# Reshaping a minibinder against a ferritin-like protein

The starting design is an 89-residue minibinder that lays its third and fourth helices against a ferritin-like diiron domain-containing protein from a Euryarchaeota archaeon. Every structure and effect described here comes from computational prediction rather than measurement.

Target sequence: MSKELIDGLNQSLQLEIMAIIMYLNHSYMVFGPNRKAMSDTLKGIARQEMNHMETLSKRIVGLGGVPTVKYPQINQTDRIEEMLKNDINAEKGGIERYKRNRELAEREGDLPTVNMLDTIIQQEQEHLDEFNNMMKHNPL

Starting binder: NEDLEFYDKLLAKLKEEVNLDNLHEAAKKVTALIAEGDGPKLGKSFGKFISRVGSSDDEEDRKWAVLILKAIWAIFEAQEERREKAARQ

Co-folded model of the target and the binder:
């Protein structure tokens, strides 16, 4: 088993932990007429990221690694546009890391890990699309 | 207030009873201690608590946030799986 793949999966796990905590923070800091809808969406996405956290942890253990408890520091903001920009950047960075992990797993012939990563990448793209849509404004 | 106080007391209890030198064993102990209570509560007070501890400048606090998050999610997922199996029968 490649140490490089285990390290890459742990990097994805760090980004997932950061995303979970950041999205939960945003979910109860949103105010105004759209508060409930945005908060519910953020909590729903955070729950899916919790599934990713468990899946990554199990795979890392299965490869003989140790799942990390580290993650990047989260910068708090009370500005909704900055929240969504940070959420978008987190999704983009997460997808990029997962694509690199997929290349490593494929090179090693680890098809179960490739299938796992393909599923997660699809779900992360849905999150990115949702955050991008939340940034959009309809004409008045 | 009472709900935030509950989570602060939980963190204090975990820090007293759990050693972070072995993270695998720490995760097991954290899960067991949280399971002794009334189960996971994924509400506003938990969200505020985990966001505060998870955004701390103190690296030890951030480790506690991860362990608590993993434990509550594992307990919640087990409860949801039981609900889904019961609904299908």
């Amino acid at each position: 088993m490649s140490k490089e793949l285990i390290d890459g999966l742990n990097q994805s796990l760090q980004l997932e932990i950061m995303a979970i905590i950041m999205y939960l923070n945003h979910s109860y800091m949103v105010f105004g007429p759209n508060r409930k809808a945005m908060s519910d969406t953020l909590k729903g996405i955070a729950r899916q990221e919790m599934n990713h956290m468990e899946t990554l942890s199990k795979r890392i253990v299965g490869l003989g690694g140790v799942p990390t408890v580290k993650y990047p520091q989260i910068n708090q903001t009370d500005r909704i546009e900055e929240m969504l920009k940070n959420d978008i950047n987190a999704e983009k960075g997460g997808i990029e890391r997962y694509k690199r992990n997929r290349e490593l797993a494929e090179r090693e012939g680890d098809l179960p890990t490739v299938n796992m990563l393909d599923t997660i990448i699809q779900q992360e793209q849905e999150h990115l699309d949702e955050f991008n849509n939340m940034m959009k404004h309809n004409p008045l | 207030n009472e709900d935030l106080e509950f989570y602060d007391k939980l963190l204090a209890k975990l820090k007293e009873e759990v050693n972070l030198d072995n993270l695998h064993e720490a995760a097991k102990k954290v899960t067991a201690l949280i399971a002794e209570g009334d189960g996971p509560k994924l509400g506003k007070s938990f969200g505020k608590f985990i966001s505060r501890v998870g955004s701390s400048d103190d690296e030890e606090d951030r480790k506690w946030a991860v362990l608590i998050l993993k434990a509550i999610w594992a307990i919640f997922e087990a409860q949801e799986e039981r609900r889904e199996k019961a609904a299908r029968q």

On the binder's third helix, Lys48 and Ser51 rest against target Tyr28. On the fourth, Val66 meets target Ile17, Val69 and Tyr71, while Leu69 meets target Ile20, Met50 and Met53. Binder Lys70 also lies against target Met53, and binder Trp73 covers target Arg47, Met50, Asn51 and Glu54.

Each candidate makes its swaps in the best design so far and is compared with it. Only improvements carry forward.

## 1. Lys63Arg and Ala65Lys

Problem: Are Lys63Arg and Ala65Lys worth making?

Solution: Probably not, as binding is predicted to fall. Both original residues sit on the fourth helix, grazing target Val69 and Tyr71 respectively. The candidate has no reliable placement on the target, so contacts cannot show which swap is responsible.

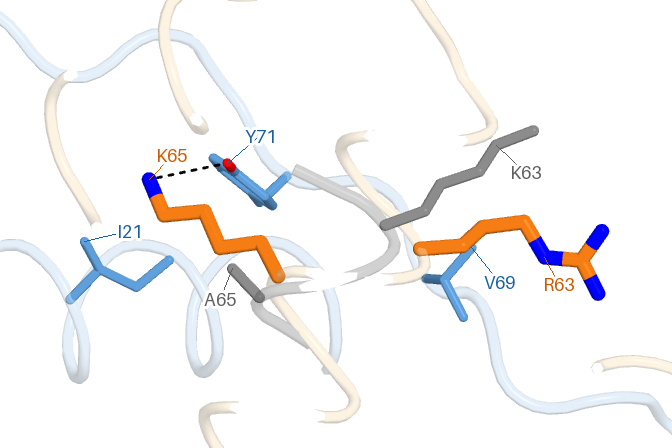
Ala65Lys and Lys63Arg near target Val69 and Tyr71, with old side chains gray, new ones orange and target residues blue. The close-ups each come from a single predicted structure, whose polar contacts are dashed; the description keeps to bonds found in a majority of the models.

## 2. Ser51Ala

Problem: What happens to predicted affinity with Ser51Ala?

Solution: It rises, making this the best design so far. Serine hydrogen-bonds to target Asn25 and touches Tyr28, whereas alanine nestles against target Leu24 and Asn25. A small, nonpolar, helix-friendly residue plausibly suits this spot better. Binder Trp73 also gains a hydrogen bond to the backbone of target Met50.

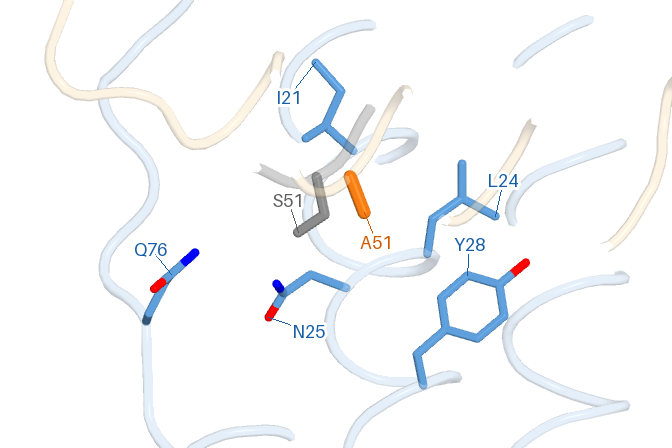
Ser51Ala beside target Leu24, Asn25 and Tyr28.

## 3. Trp73Met

Problem: Is Trp73Met affinity-enhancing, affinity-reducing or neutral in the model?

Solution: Affinity-reducing, by prediction. Tryptophan spans target Arg47, Met50, Asn51, Met53 and Glu54. Methionine keeps only Met50 and loses the backbone hydrogen bond. A slender chain seems a poor substitute for a broad ring.

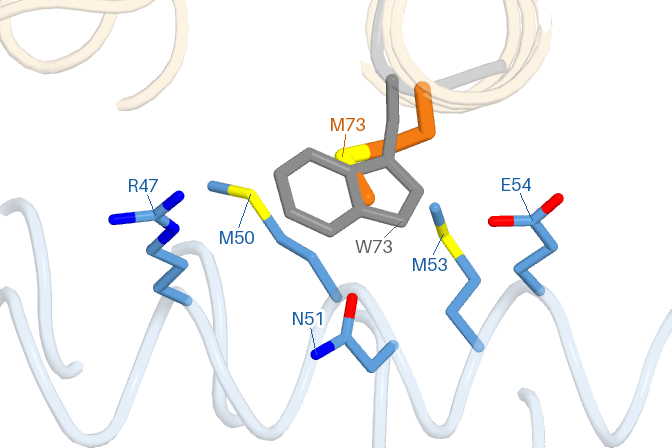
Trp73Met among target Arg47, Met50, Asn51 and Glu54.

## 4. Lys70Ala

Problem: Does Lys70Ala weaken the modelled interaction?

Solution: Yes, it is predicted to weaken sharply. The binder's lysine lies against target Met53, and with alanine no convincing complex emerges. The long side chain, its charge or both appear to matter.

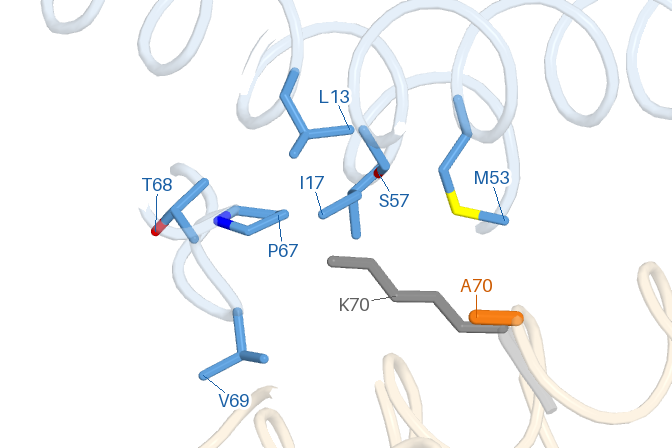
Lys70Ala near target Met53, Ser57 and Pro67.

## 5. Lys44Glu and Lys70Arg

Problem: Do Lys44Glu and Lys70Arg give a better, worse or equivalent binder?

Solution: A better predicted binder, and both swaps stay. On the third helix, Glu44 keeps a backbone hydrogen bond to target Tyr28, leans against that residue and forms a salt bridge with target Lys43. Binder Arg70 retains target Met53 and also reaches Pro67. Either charge pairing or extra reach could explain the gain.

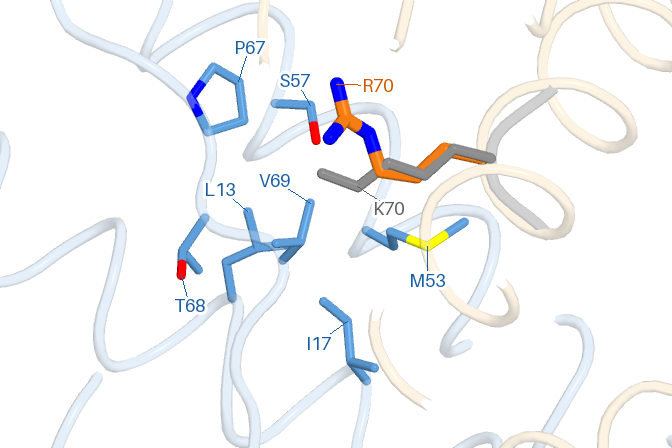
Lys70Arg alongside target Met53 and Pro67.

## 6. Trp73Tyr

Problem: Is Trp73Tyr worth a try?

Solution: Probably, yes. A gain is predicted, and tyrosine carries forward. It gives up target Met53 and the bond to Met50's backbone, but still covers Met50, Asn51 and Glu54, and hydrogen-bonds to Asn51. The smaller ring may simply fit this partly polar patch better.

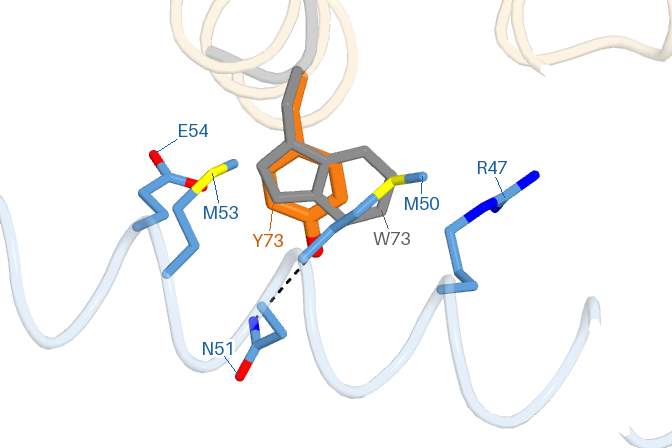
Trp73Tyr facing target Met50, Asn51 and Glu54.

## 7. Ser55Thr, Lys63Arg and Arg70Leu

Problem: How does predicted affinity respond to Ser55Thr, Lys63Arg and Arg70Leu?

Solution: It falls steeply. Thr55 touches target Asn25 and Gln76 but lacks serine's hydrogen bond to Asn25. Arg63 only skims target Val69, where lysine sat snugly, and Leu70 holds target Met53 but misses Pro67. Any of these losses could contribute.

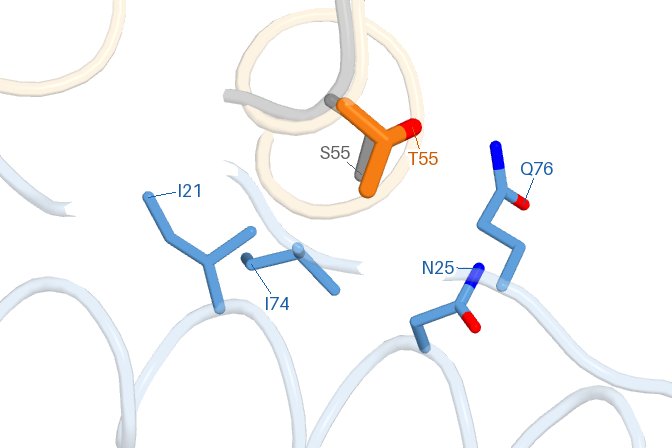
Ser55Thr near target Asn25 and Gln76.

## 8. Ala51Gly, Arg70Lys and Tyr73Asn

Problem: Are Ala51Gly, Arg70Lys and Tyr73Asn together enhancing, reducing or neutral?

Solution: Strongly affinity-reducing, the model predicts. Glycine loses alanine's packing against target Leu24, Asn25 and Tyr28. Binder Lys70 trades target Pro67 for a hydrogen bond to Ser57. Asn73 bonds to target Arg47 but, of the ring's partners, keeps only Met50. The new hydrogen bonds apparently cannot repay the lost packing.

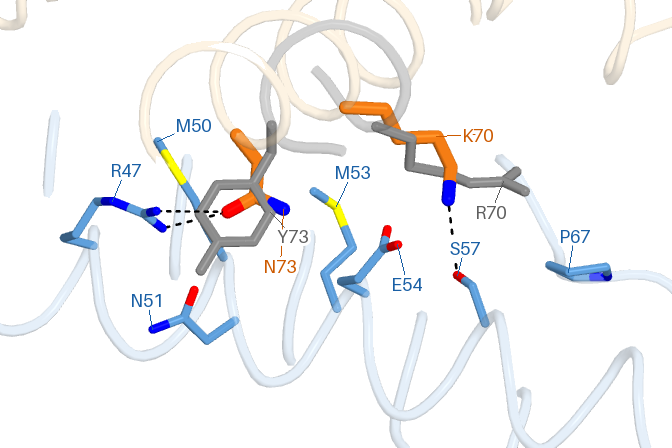
Tyr73Asn and Arg70Lys near target Arg47, Met50, Met53 and Ser57.

## 9. Ile72Lys and Glu77Leu

Problem: Do Ile72Lys and Glu77Leu loosen the modelled interaction?

Solution: No, it is predicted to tighten, and both swaps are kept. Binder position 72 makes no lasting target contact either way. Further along the fourth helix, Glu77 brushes target Glu54, while leucine packs against it. Removing a negative charge beside another is a plausible benefit, though the swaps are not tested separately.

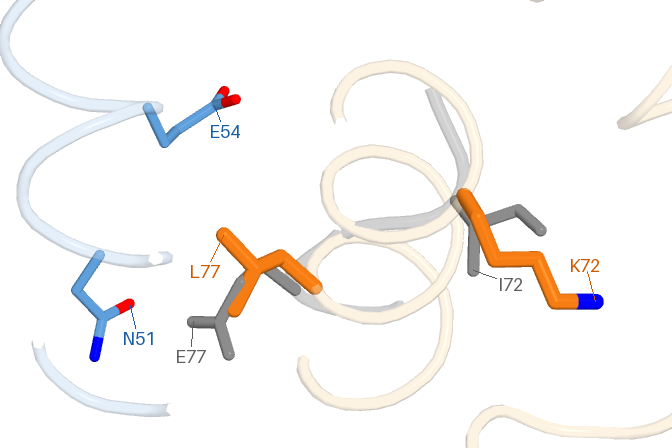
Glu77Leu and Ile72Lys, shown with target Asn51 and Glu54.

## 10. Lys63Glu

Problem: With Lys63Glu, is the binder better, worse or equivalent?

Solution: About equivalent in predicted binding, so the swap is set aside. Glutamate keeps the contact with target Val69 and forms a salt bridge with target Lys70, as binder Glu59 now does too. Exposure to water may limit what these charge pairs add.

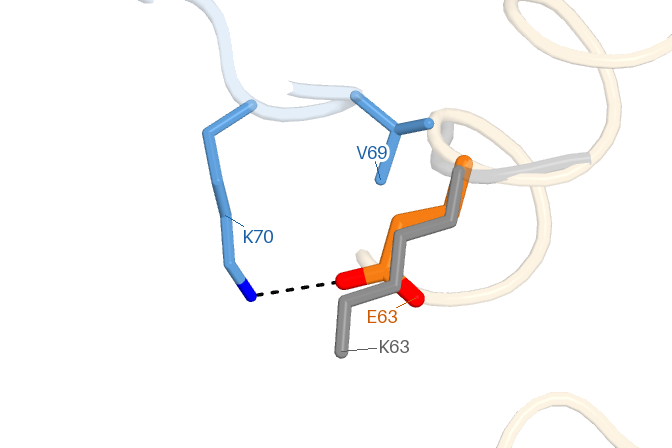
Lys63Glu beside target Val69 and Lys70.

## 11. Asp57Val and Tyr73Ala

Problem: Would Asp57Val and Tyr73Ala pay off?

Solution: Probably not, with a large drop in binding predicted. In a binder loop, Val57 loses aspartate's hydrogen bond to target Gln73. Binder Ala73 touches only target Glu54, leaving the ring's other contacts behind. Both losses may count.

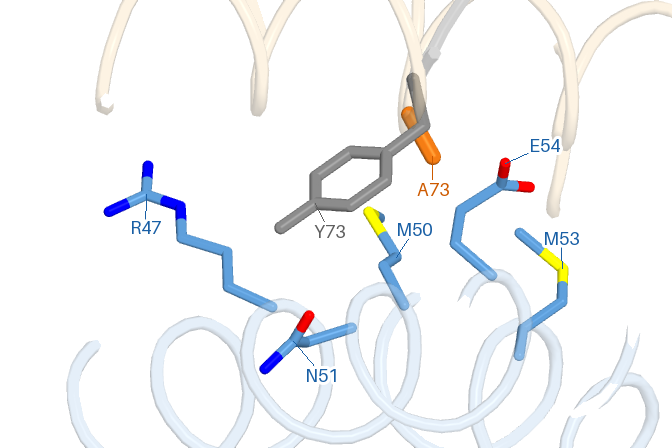
Tyr73Ala opposite target Arg47, Met50, Asn51 and Glu54.

## 12. Leu33Ile, Lys63Glu and Trp64Tyr

Problem: Where does predicted affinity go with Leu33Ile, Lys63Glu and Trp64Tyr?

Solution: Up, and all three join the best design so far. Glu63 again pairs with target Lys70, and binder Ile50 now meets target Leu24. Binder positions 33 and 64 have no stable target contact before or after. Since Lys63Glu alone is neutral, the other swaps may help by adjusting the binder's own packing, but the contacts do not settle it.

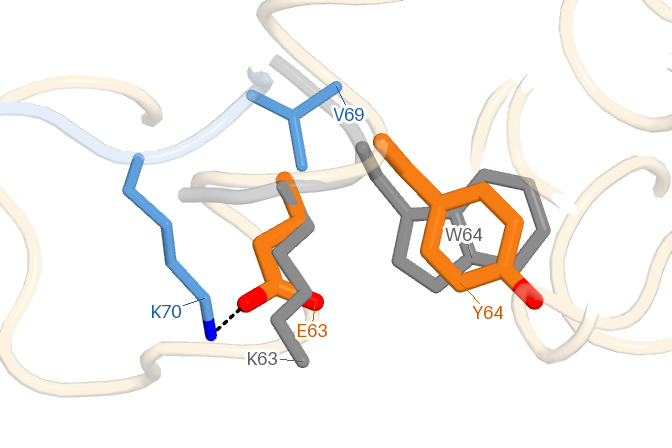
Lys63Glu and Trp64Tyr, shown with target Val69 and Lys70.

## 13. Arg62Lys and Ala74Leu

Problem: Do Arg62Lys and Ala74Leu enhance affinity, reduce it or leave it alone?

Solution: The pair is predicted to be neutral and is not kept. Lys62 retains arginine's contact with target Tyr71 but loses target Gln73. Leu74 presses on target Glu54, which alanine barely reached, while binder Leu77 loses its hold there. The gains and losses may cancel.

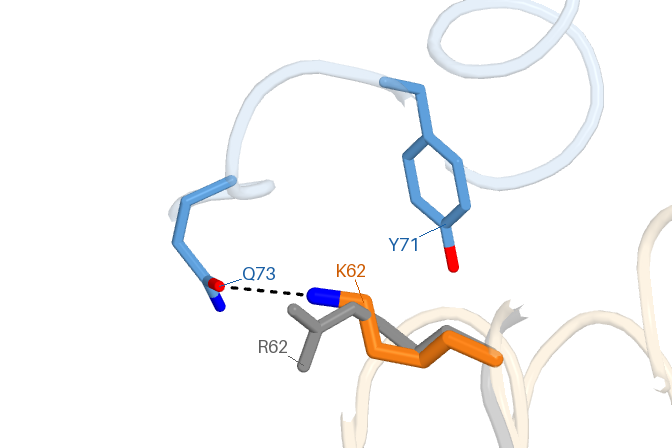
Arg62Lys near target Tyr71 and Gln73.

## 14. Tyr73Phe

Problem: Is the modelled interaction weaker with Tyr73Phe?

Solution: No, it is predicted to be essentially unaffected, so tyrosine stays. Phenylalanine covers the same target Arg47, Met50, Asn51 and Glu54, and adds Met53. This suggests the ring matters more than the hydroxyl.

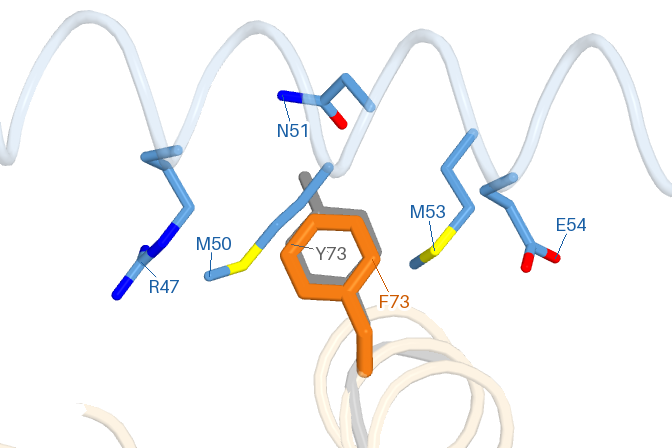
Tyr73Phe among target Arg47, Met50, Asn51, Met53 and Glu54.

## 15. Val66Leu and Leu69Gln

Problem: Do Val66Leu and Leu69Gln make the binder better, worse or equivalent?

Solution: Far worse, by prediction, with no dependable bound arrangement. The original residues sit on a largely hydrophobic patch that includes target Ile17, Ile20, Met50 and Met53. A larger residue at 66 could crowd it, and a polar one at 69 could be costly to bury.

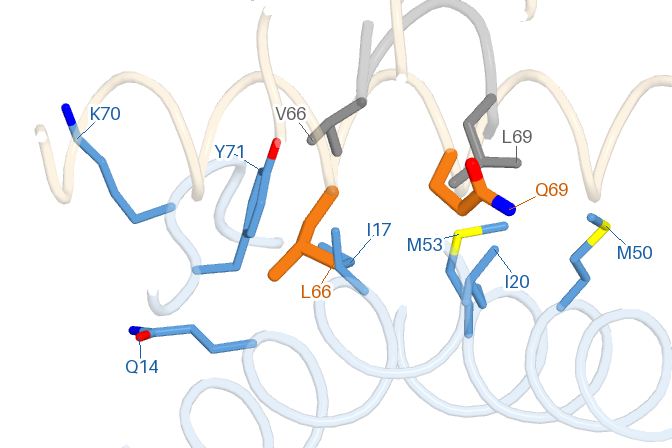
Val66Leu and Leu69Gln, laid onto the earlier design's pose, near target Ile17, Ile20, Met50 and Met53.

## 16. Val66Met and Arg70Met

Problem: Are Val66Met and Arg70Met worthwhile?

Solution: Probably not, since binding is predicted to plunge. Valine fits among target Ile17, Val69 and Tyr71, and arginine spans target Met53 and Pro67. With two methionines, the binder's placement becomes uncertain. Extra length at 66 and lost charge at 70 are both suspects.

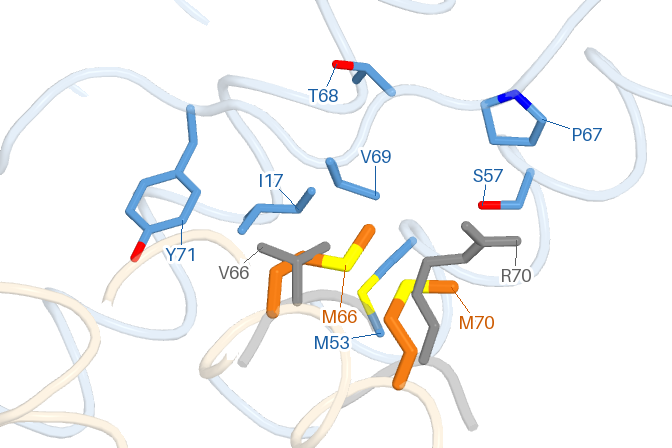
Val66Met and Arg70Met near target Ile17, Met53, Pro67 and Tyr71.

## 17. Glu44Met and Tyr73Leu

Problem: What do Glu44Met and Tyr73Leu do to predicted affinity?

Solution: It falls. Binder Met44 only grazes target Tyr28 and Lys43, with no salt bridge. Leu73 keeps just target Met50, echoing methionine at this position. Hydrophobicity alone seems not to replace a charge pair or a ring.

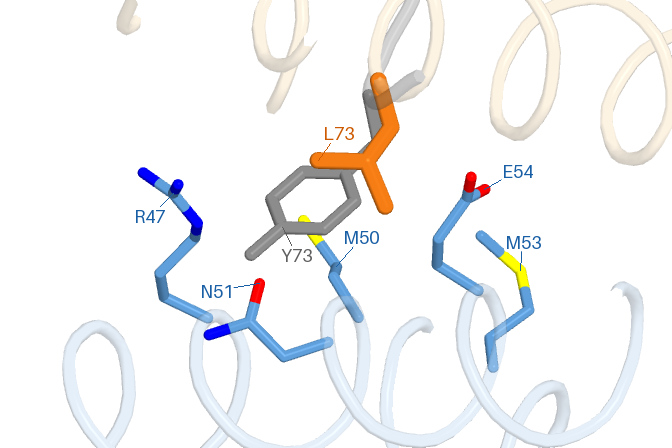
Tyr73Leu facing target Arg47, Met50, Asn51 and Glu54.

## 18. Arg62Lys and Arg70Val

Problem: Are Arg62Lys and Arg70Val enhancing, reducing or neutral as a pair?

Solution: Strongly affinity-reducing in the model, which cannot place the binder with confidence. The arginines had contacted target Tyr71 and Gln73, and Met53 and Pro67, respectively. Arg62Lys was tolerated in candidate 13, so the short, uncharged Val70 is the likelier cause.

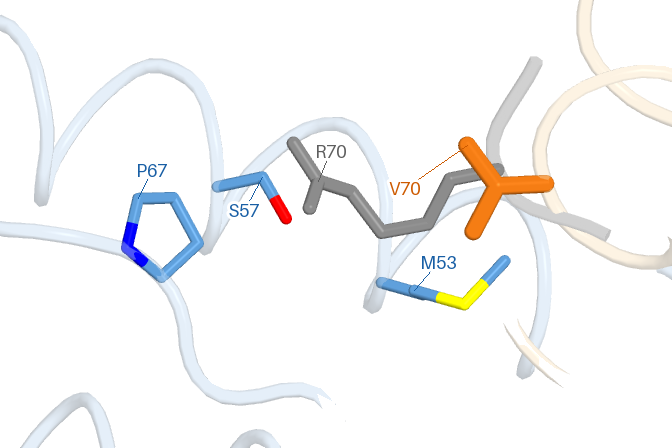
Arg70Val near target Met53, Ser57 and Pro67.

## What this target wants

Candidate 12 is the best overall, with a confidently modelled interface and far better predicted binding than the start. It carries Leu33Ile, Lys44Glu, Ser51Ala, Lys63Glu, Trp64Tyr, Lys70Arg, Ile72Lys, Trp73Tyr and Glu77Leu.

Final binder: NEDLEFYDKLLAKLKEEVNLDNLHEAAKKVTAIIAEGDGPKLGESFGKFIARVGSSDDEEDREYAVLILRAKYAIFLAQEERREKAARQ

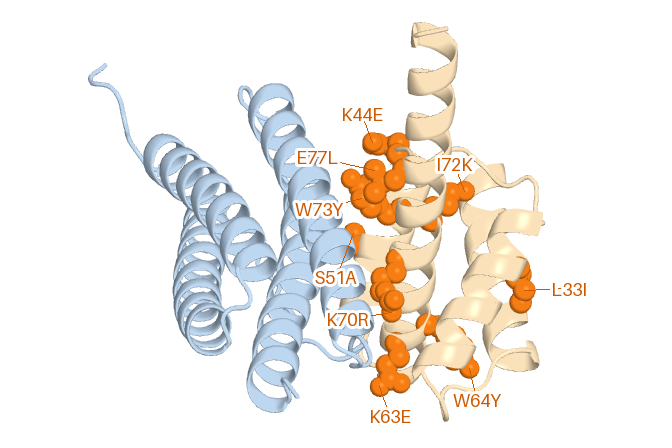
The final complex, with the target pale blue, the binder pale orange and side chains that differ from the start as orange spheres.

The predictions favor an interface carried by the binder's fourth helix. Val66 and Leu69 cover the hydrophobic patch around target Ile17, Ile20 and Met53. Position 70 prefers a long, positive side chain, with arginine reaching target Met53 and Pro67. Position 73 prefers an aromatic ring across target Arg47, Met50, Asn51 and Glu54, with tyrosine ahead of tryptophan and level with phenylalanine.

On the third helix, they favor a small alanine at 51, against target Leu24 and Asn25. Glu44 near target Lys43 and Leu77 near target Glu54 also fit, though each arrives with another swap. Glu63's salt bridge brings no predicted gain alone.

The predictions argue against uncharged residues at binder position 70 and nonaromatic ones at 73. Enlarging Val66 or making Leu69 polar also looks risky, although those changes are only seen in combinations.